# Editing a nanobody against a Bacteroidota acetyltransferase

Target, an acetyltransferase from Bacteroidota (possibly a single domain): MKCGANTLITDSDWHLEDARTGKPQPIVIEDNVWLGVNVTVLKGVRIGANSVIGAHSLVVKDIPANVIAAGNPCKVIKAL

Starting nanobody: QVQLVESGGGLVQAGGSLRLSCAASGIIDSIFEEGWYRQAPGKERELVAGIVIGNDYRYYADSVKGRFTISRDNAKNTVYLQMNSLKPEDTAVYYCAAVSYDGIVRMYWGQGTQVTVSS

A model of the two together, with the target as the first chain:
């Protein structure tokens, strides 16, 4: 996994039970996600496996697996 | 394979302007993002500006907002950086970069063009 500065990277190990208890919603970044420089991901967002997020994107909603997405707000550009 | 060739650098007085060009050639259909980085002596390479291909989203480092403008000519596969109100701290080698996906993400770099801003 490769990412730029100021990007949060976590594997897919996070457990969903934390969200059900009213705790802060975690960011889930699935396997083989590529994040550009200075990507901001809001709380509770899941980024699907293999997806590519362009630099300086603001990710406000879940991103499906196997896409390229970018922008502020971040939107899918194309499938992989 | 993608080749990137920068041009337009040079020596300019503070307050002046330059326009950098970056022509892309080769297998360019998989590029989804292009941008400009710069590196001053003794400093790390930093992102200056970028443009997303497809939705035309553009972004800038805080230090250049309002002074620099990125644009792209899709027919020529060329990205431009218009640099206005140049300051001595803008002195650096400027590199064009492209990001592509063709099964993996690859990042391509030009050889760089020197920009020198004198006081």
């Amino acid at each position: 996994m490769k990412c730029g500065a100021n990007t949060l990277i976590t594997d897919s190990d996070w457990h969903l039970e934390d969200a059900r208890t009213g705790k802060p919603q975690p960011i889930v970044i699935e396997d083989n996600v590529w994040l550009g420089v200075n990507v901001t991901v809001l709380k509770g967002v899941r980024i699907g496996a293999n997806s590519v997020i362009g630099a300086h994107s603001l990710v406000v909603k879940d991103i499906p697996a196997n896409v390229i997405a970018a922008g502020n707000p971040c939107k899918v550009i194309k499938a992989l | 394979q993608v080749q990137l060739v920068e041009s337009g650098g040079g020596l300019v007085q503070a307050g002046g302007s330059l326009r950098l060009s970056c022509a892309a050639s080769g297998i360019i259909d998989s590029i989804f993002e292009e941008g400009w980085y710069r590196q001053a002596p003794g400093k790390e390479r930093e992102l200056v500006a970028g443009i997303v291909i497809g939705n035309d989203y553009r972004y800038y480092a805080d230090s250049v907002k309002g002074r620099f403008t990125i644009s792209r000519d899709n027919a020529k596969n060329t990205v431009y950086l218009q640099m206005n109100s140049l300051k001595p701290e803008d002195t650096a080698v400027y590199y064009c970069a492209a990001v592509s996906y063709d099964g993996i993400v690859r990042m391509y770099w030009g050889q760089g063009t020197q920009v020198t801003v004198s006081s």

The target's site combined hydrophobic strand residues (I68, A70, I77) with loops carrying W34, V52, G54, A55, H56, G71, N72 and L80. Numbering is sequential along each chain, with no antibody scheme. Below, edited residues are the binder's and the residues they touch are the target's.

All structures and outcomes were computed, with each effect inferred by comparing predicted interfaces. Each step was judged against the reference, the best design up to that point.

## 1. Y57 and V105

The first edits were Y57→N in CDR2 and V105→P in CDR3. Y57 lay against G71 and N72 and hydrogen-bonded to the H56 backbone, while V105 touched W34 and target V52.

Predicted affinity held about level, so the start remained the reference. N57 kept G71 and bonded to the N72 backbone, while P105 kept only W34. Gains and losses may have balanced.

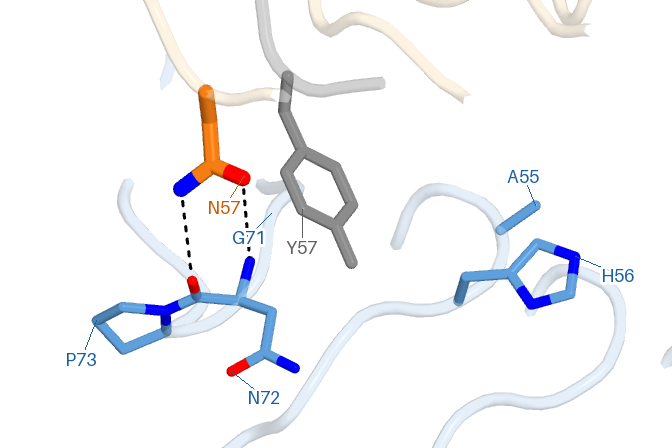
Y57→N, old side chain gray and new orange, with target A55, H56, G71, N72 and P73 in blue. These views use one predicted model apiece and draw its polar contacts as dashes; a bond that most other predictions lack is treated as absent in the text.

## 2. E33 and N55

Next came E33→M in CDR1 and N55→L in CDR2. E33 rested on G54 and A55 and bonded to the A55 backbone. N55 bonded to the A70 backbone.

Predicted affinity fell sharply, and neither edit was kept. No reliable pose emerged, perhaps because greasy side chains cannot satisfy exposed backbone groups.

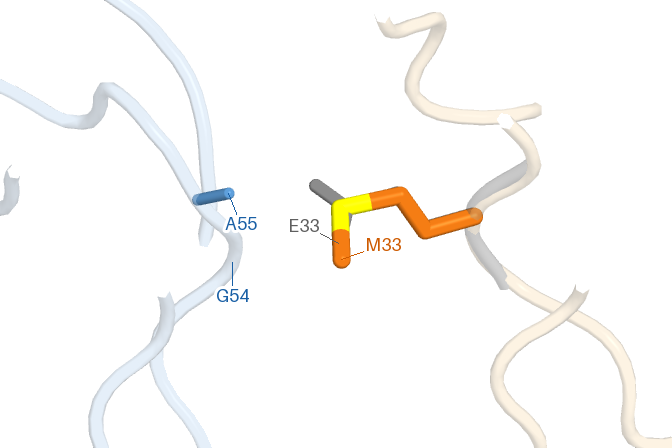
E33→M, overlaid on the earlier pose, near target G54 and A55.

## 3. I53 and Y57

I53→T changed a CDR2 residue that only grazed I77, and Y57→P removed the ring lying against G71 and N72.

The pair was dropped after a steep fall in predicted affinity. Docking became uncertain. Proline offers no polar side chain and may have distorted CDR2, though threonine could share the blame.

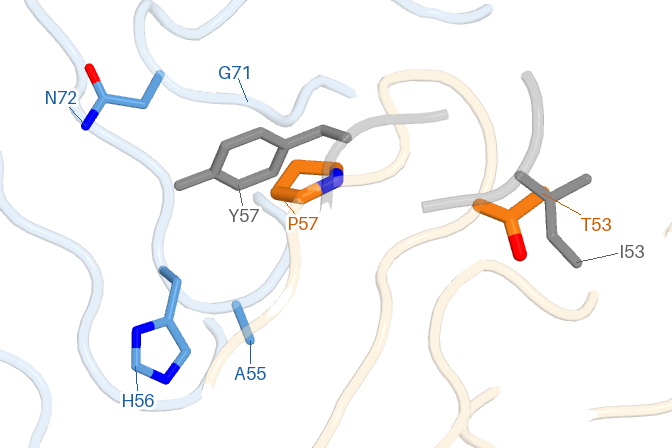
Y57→P and I53→T, with target A55, H56, G71 and N72.

## 4. Y59 and Y101

Y59→T shortened a CDR2 residue touching A55 and H56. Y101→R replaced the CDR3 ring resting on target V52 and L80.

Predicted affinity dropped a long way, leaving the reference unchanged. The model could not place the binder with confidence. A charged arginine probably suited that hydrophobic patch poorly.

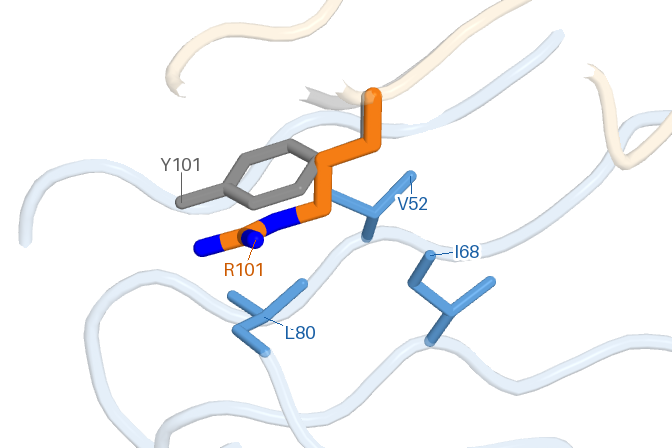
Y101→R, overlaid on the earlier pose, beside target V52, I68 and L80.

## 5. E33 and Y101

E33→R reversed the charge beside G54 and A55, while Y101→I put a branched side chain in place of the ring on target V52 and L80.

Both were discarded, as predicted affinity fell heavily. No trustworthy pose remained. Arginine may be too long for its spot, and isoleucine too short.

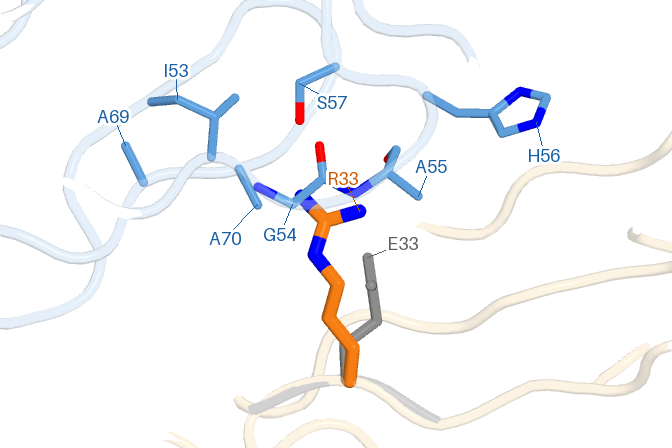
E33→R, overlaid on the earlier pose, near target G54, A55, H56 and A70.

## 6. F32 and Y101

F32→L and Y101→L turned two aromatics into leucines. F32, in CDR1, had covered target V52 and I68, next to the contact Y101 made with L80.

A large fall in predicted affinity ruled out the pair. The binding mode was unresolved, suggesting that this surface needs broad rings as well as hydrophobicity.

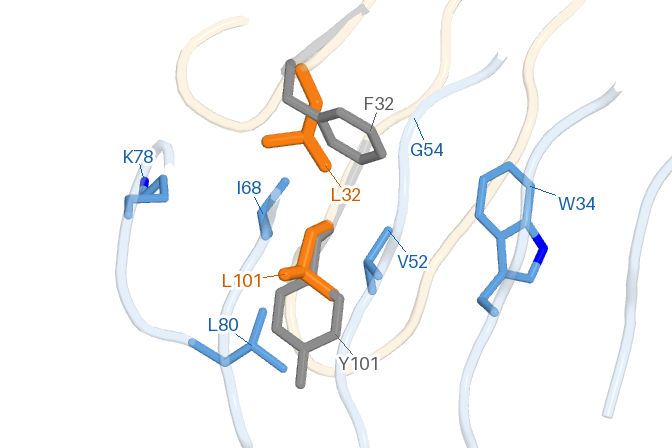
F32→L and Y101→L, overlaid on the earlier pose, with target W34, V52, I68 and L80.

## 7. I53 and Y57

I53→D and Y57→R put charges where CDR2 had brushed I77 and leaned on G71 and N72.

Predicted affinity plunged, and the reference stood. With no dependable pose, the cause was unclear, though an aspartate near hydrophobic I77 could be costly.

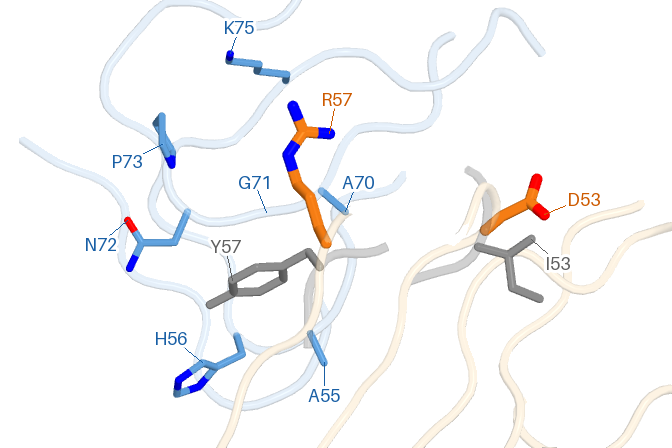
Y57→R and I53→D, near target H56, G71, N72 and K75.

## 8. Y57 and Y59

Y57→S and Y59→K removed both tyrosines facing the loops at A55, H56, G71 and N72.

This variant was set aside, its predicted affinity far lower. It found no settled position. Serine may not reach the target backbone, and lysine may be a poor partner for H56.

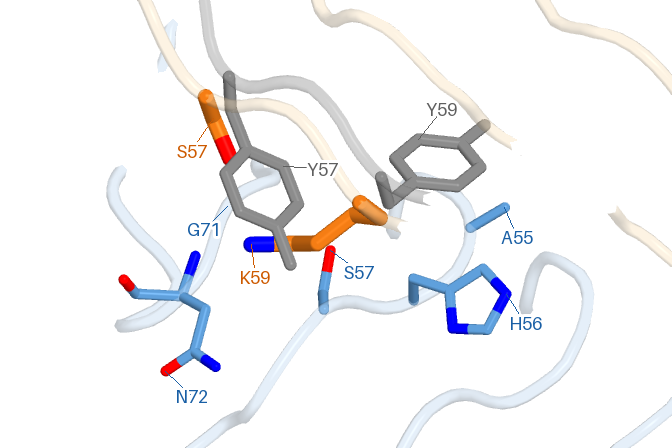
Y59→K and Y57→S, with target A55, H56, G71 and N72.

## 9. F32 and Y57

F32→Y added a hydroxyl to the ring on target V52 and I68. Y57→D put a short acid in place of the tyrosine beside G71 and N72.

Predicted affinity fell steeply, so neither carried forward. The pose was unreliable. Burying a hydroxyl is one possible cause, but the edits could not be separated here.

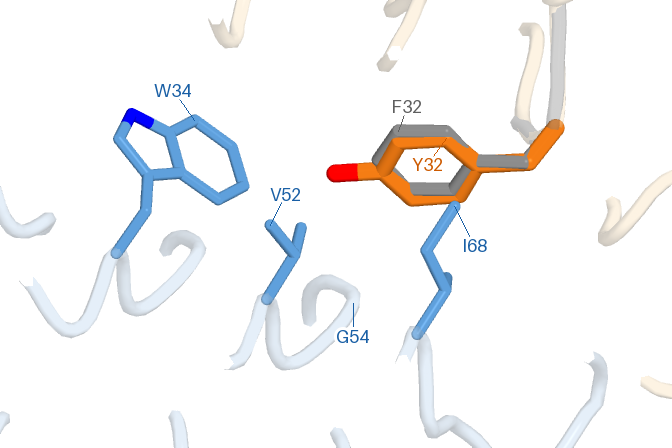
F32→Y, overlaid on the earlier pose, among target W34, V52, G54 and I68.

## 10. E33 and I104

E33→Q neutralized the residue bonded to the A55 backbone. I104→R changed a CDR3 residue with no lasting target contact.

Predicted affinity rose, and this became the reference. Q33 preserved the glutamate's contacts, and R104 stayed clear of the target. Binder V52 gained I77, while Y59 lost A55. An amide may be cheaper to bury than a charge, but either edit could be responsible.

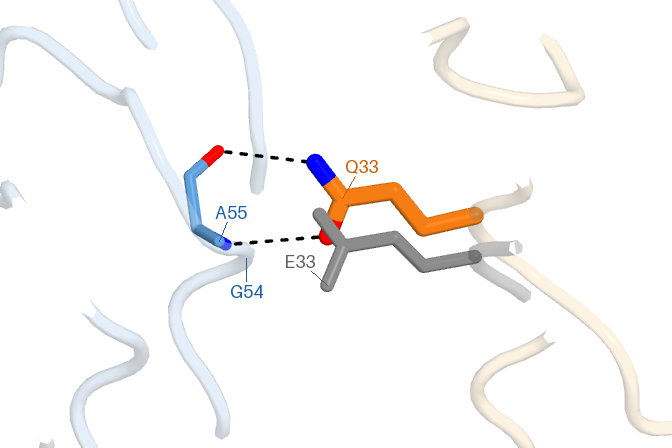
E33→Q beside target G54 and A55.

## 11. Y59 and Y101

Y59→Q replaced the ring against H56, and Y101→V shrank the one now spanning target V52, I68 and L80.

Down went predicted affinity, by a wide margin, and both edits were dropped. No convincing complex formed. As with earlier Y101 replacements, losing the ring probably left the patch poorly covered.

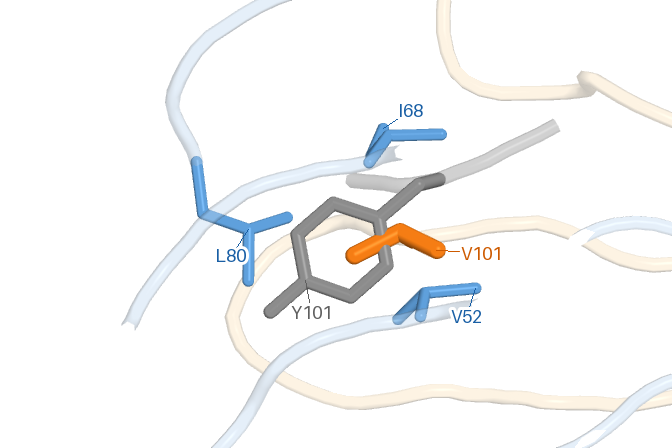
Y101→V with target V52, I68 and L80.

## 12. Y59 and V105

Y59→Q, facing H56, was now paired with V105→P, over W34 and target V52.

The pair raised predicted affinity and became the reference. P105 held both contacts, while Q59 only skimmed A55 and H56. Framework Y37 gained packing and a hydrogen bond with H56, possibly using room the tyrosine had vacated. Binder F32 reached G54, and N55 lost A70 and I77. The result pointed to Y101→V as the trouble in step 11.

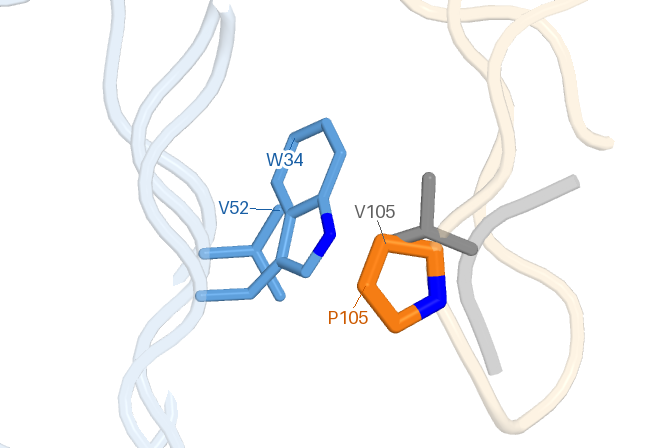
V105→P against target W34 and V52.

## 13. Q33 and P105

Q33→L removed the amide bonded to the A55 backbone, and P105→F enlarged the residue on W34 and target V52.

Predicted affinity fell drastically, and the reference stayed. Docking was doubtful. Leucine cannot make that bond, and phenylalanine may have crowded W34.

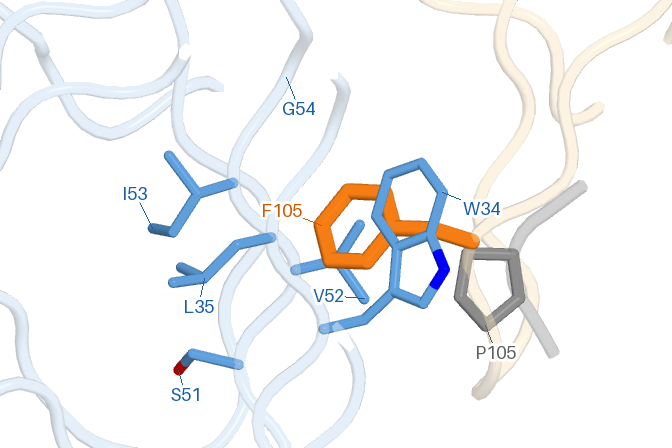
P105→F, overlaid on the earlier pose, near target W34, V52 and G54.

## 14. F32 and Y57

F32→Y altered the ring on target V52, G54 and I68. Y57→K replaced a tyrosine that touched G71 and now bonded to the N72 backbone.

Neither survived a severe fall in predicted affinity. The pose was uncertain. The hydroxyl was again a suspect, as was the long, positive lysine.

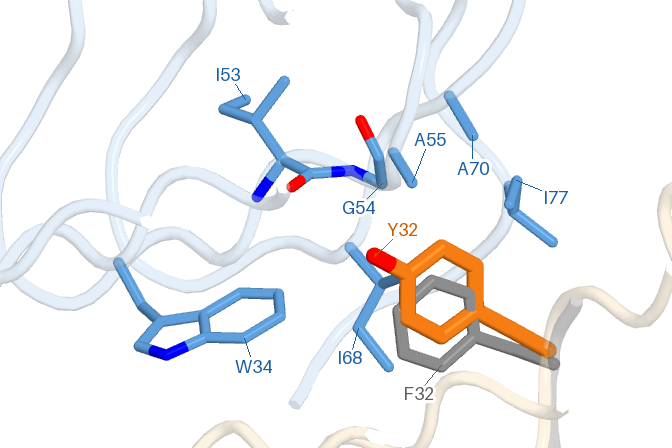
F32→Y, overlaid on the earlier pose, near target W34, G54, I68 and I77.

## 15. Q33 and binder V52

Q33→D shortened and charged the residue on G54 and A55. V52→I enlarged the binder's CDR2 valine against A70 and I77.

Predicted affinity ended far lower, so both were rejected. No credible pose appeared. Aspartate may fall short of the A55 backbone, or isoleucine may overfill a snug space.

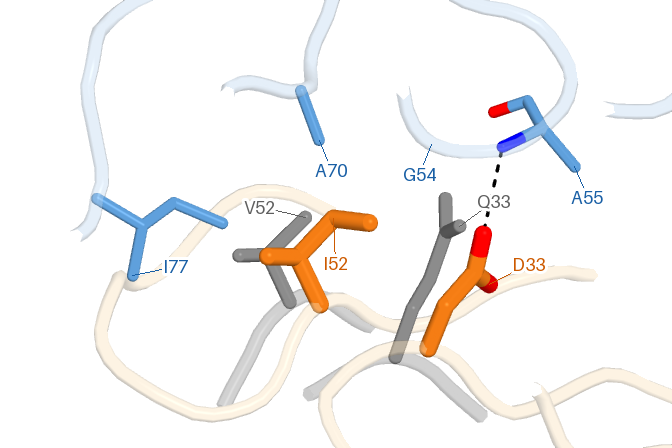
Binder V52→I and Q33→D, with target G54, A55, A70 and I77.

## 16. Binder V52 and Y101

V52→Y put a ring where the binder met A70 and I77, while Y101→N took one away from target V52, I68 and L80.

Another large fall in predicted affinity left the reference in place. The binder had no clear placement, plausibly from crowding at one spot and lost hydrophobic cover at the other.

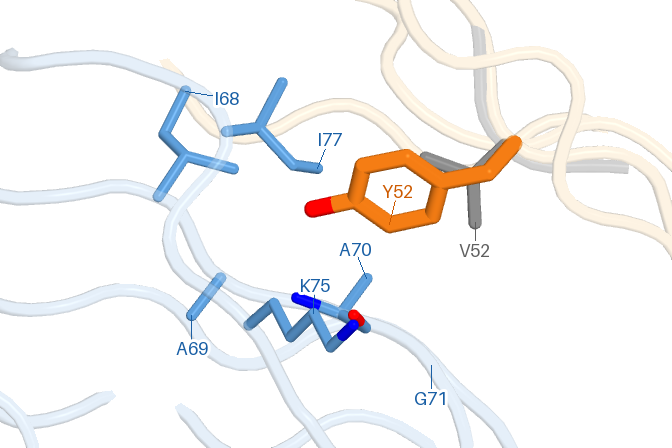
Binder V52→Y, overlaid on the earlier pose, near target I68, A70, K75 and I77.

## 17. I28 and Y57

I28→T changed a CDR1 residue without stable target contact. Y57→D replaced the ring beside G71 and N72.

Predicted affinity climbed, making this the reference. D57 kept G71 and the N72 backbone bond, Q59 gained a bond to the H56 backbone, and T28 stayed off the target. A short polar residue seemed sufficient at 57, which cast suspicion on F32→Y in step 9, though the gain belonged to the pair.

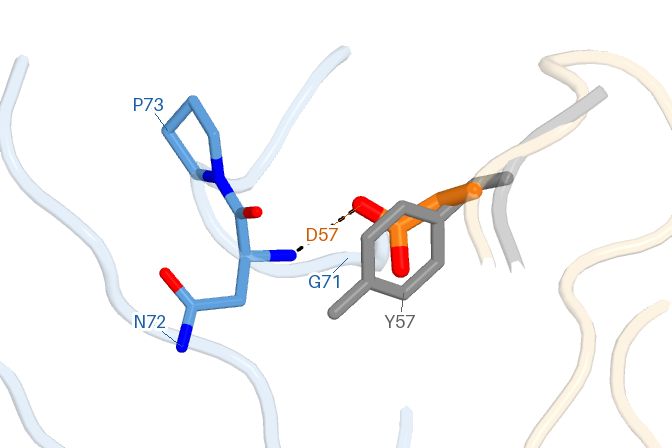
Y57→D beside target G71, N72 and P73.

## 18. D29 and F32

D29→N neutralized a CDR1 residue with no persistent contact. F32→Y modified the ring covering target V52, G54, I68 and I77.

Predicted affinity fell a great deal, and neither edit was kept. N29 brushed K78, and Y32 lost G54. Binder Q59 settled against H56, but binder V99 and M107 came away from target W34 and V37. The hydroxyl may have shifted the hydrophobic face, consistent with both earlier F32→Y variants.

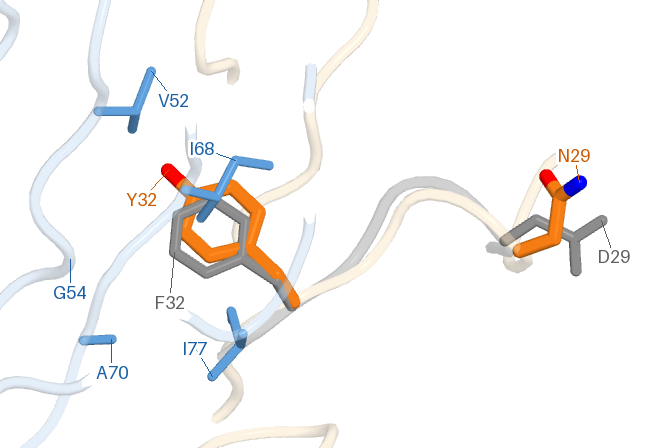
F32→Y and D29→N, with target V52, G54, I68, A70 and I77.

## What this target wants

The best design came from step 17, with predicted affinity far above the start and a confidently modelled interface. It carried I28→T, E33→Q, Y57→D, Y59→Q, I104→R and V105→P.

Final sequence: QVQLVESGGGLVQAGGSLRLSCAASGITDSIFQEGWYRQAPGKERELVAGIVIGNDDRQYADSVKGRFTISRDNAKNTVYLQMNSLKPEDTAVYYCAAVSYDGRPRMYWGQGTQVTVSS

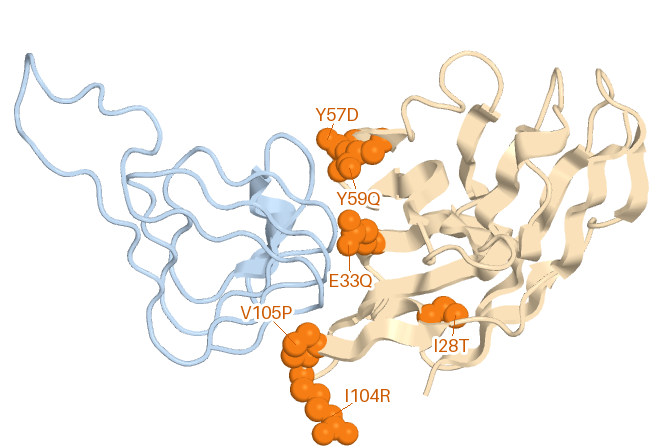
The final complex, target pale blue and binder pale orange, with changed side chains as orange spheres.

Because edits came in pairs, single-position lessons remain inferences. The predictions favor binder F32 and Y101 as aromatic cover for the target patch around V52, I68 and L80. They favor compact hydrophobics nearby: binder V52 against target A70 and I77, and binder V99 and P105 against target W34.

Along the target's loops, they favor polar side chains that reach the backbone: binder Q33 to A55, D57 to N72 and Q59 to H56. Framework Y37 and L47 also support target H56.

The predictions argue against replacing binder Y101, putting tyrosine or leucine at 32, or enlarging 52 or 105. At 33, only glutamate and glutamine fared well, and variants with a positive charge at 57 or 59 all fared poorly.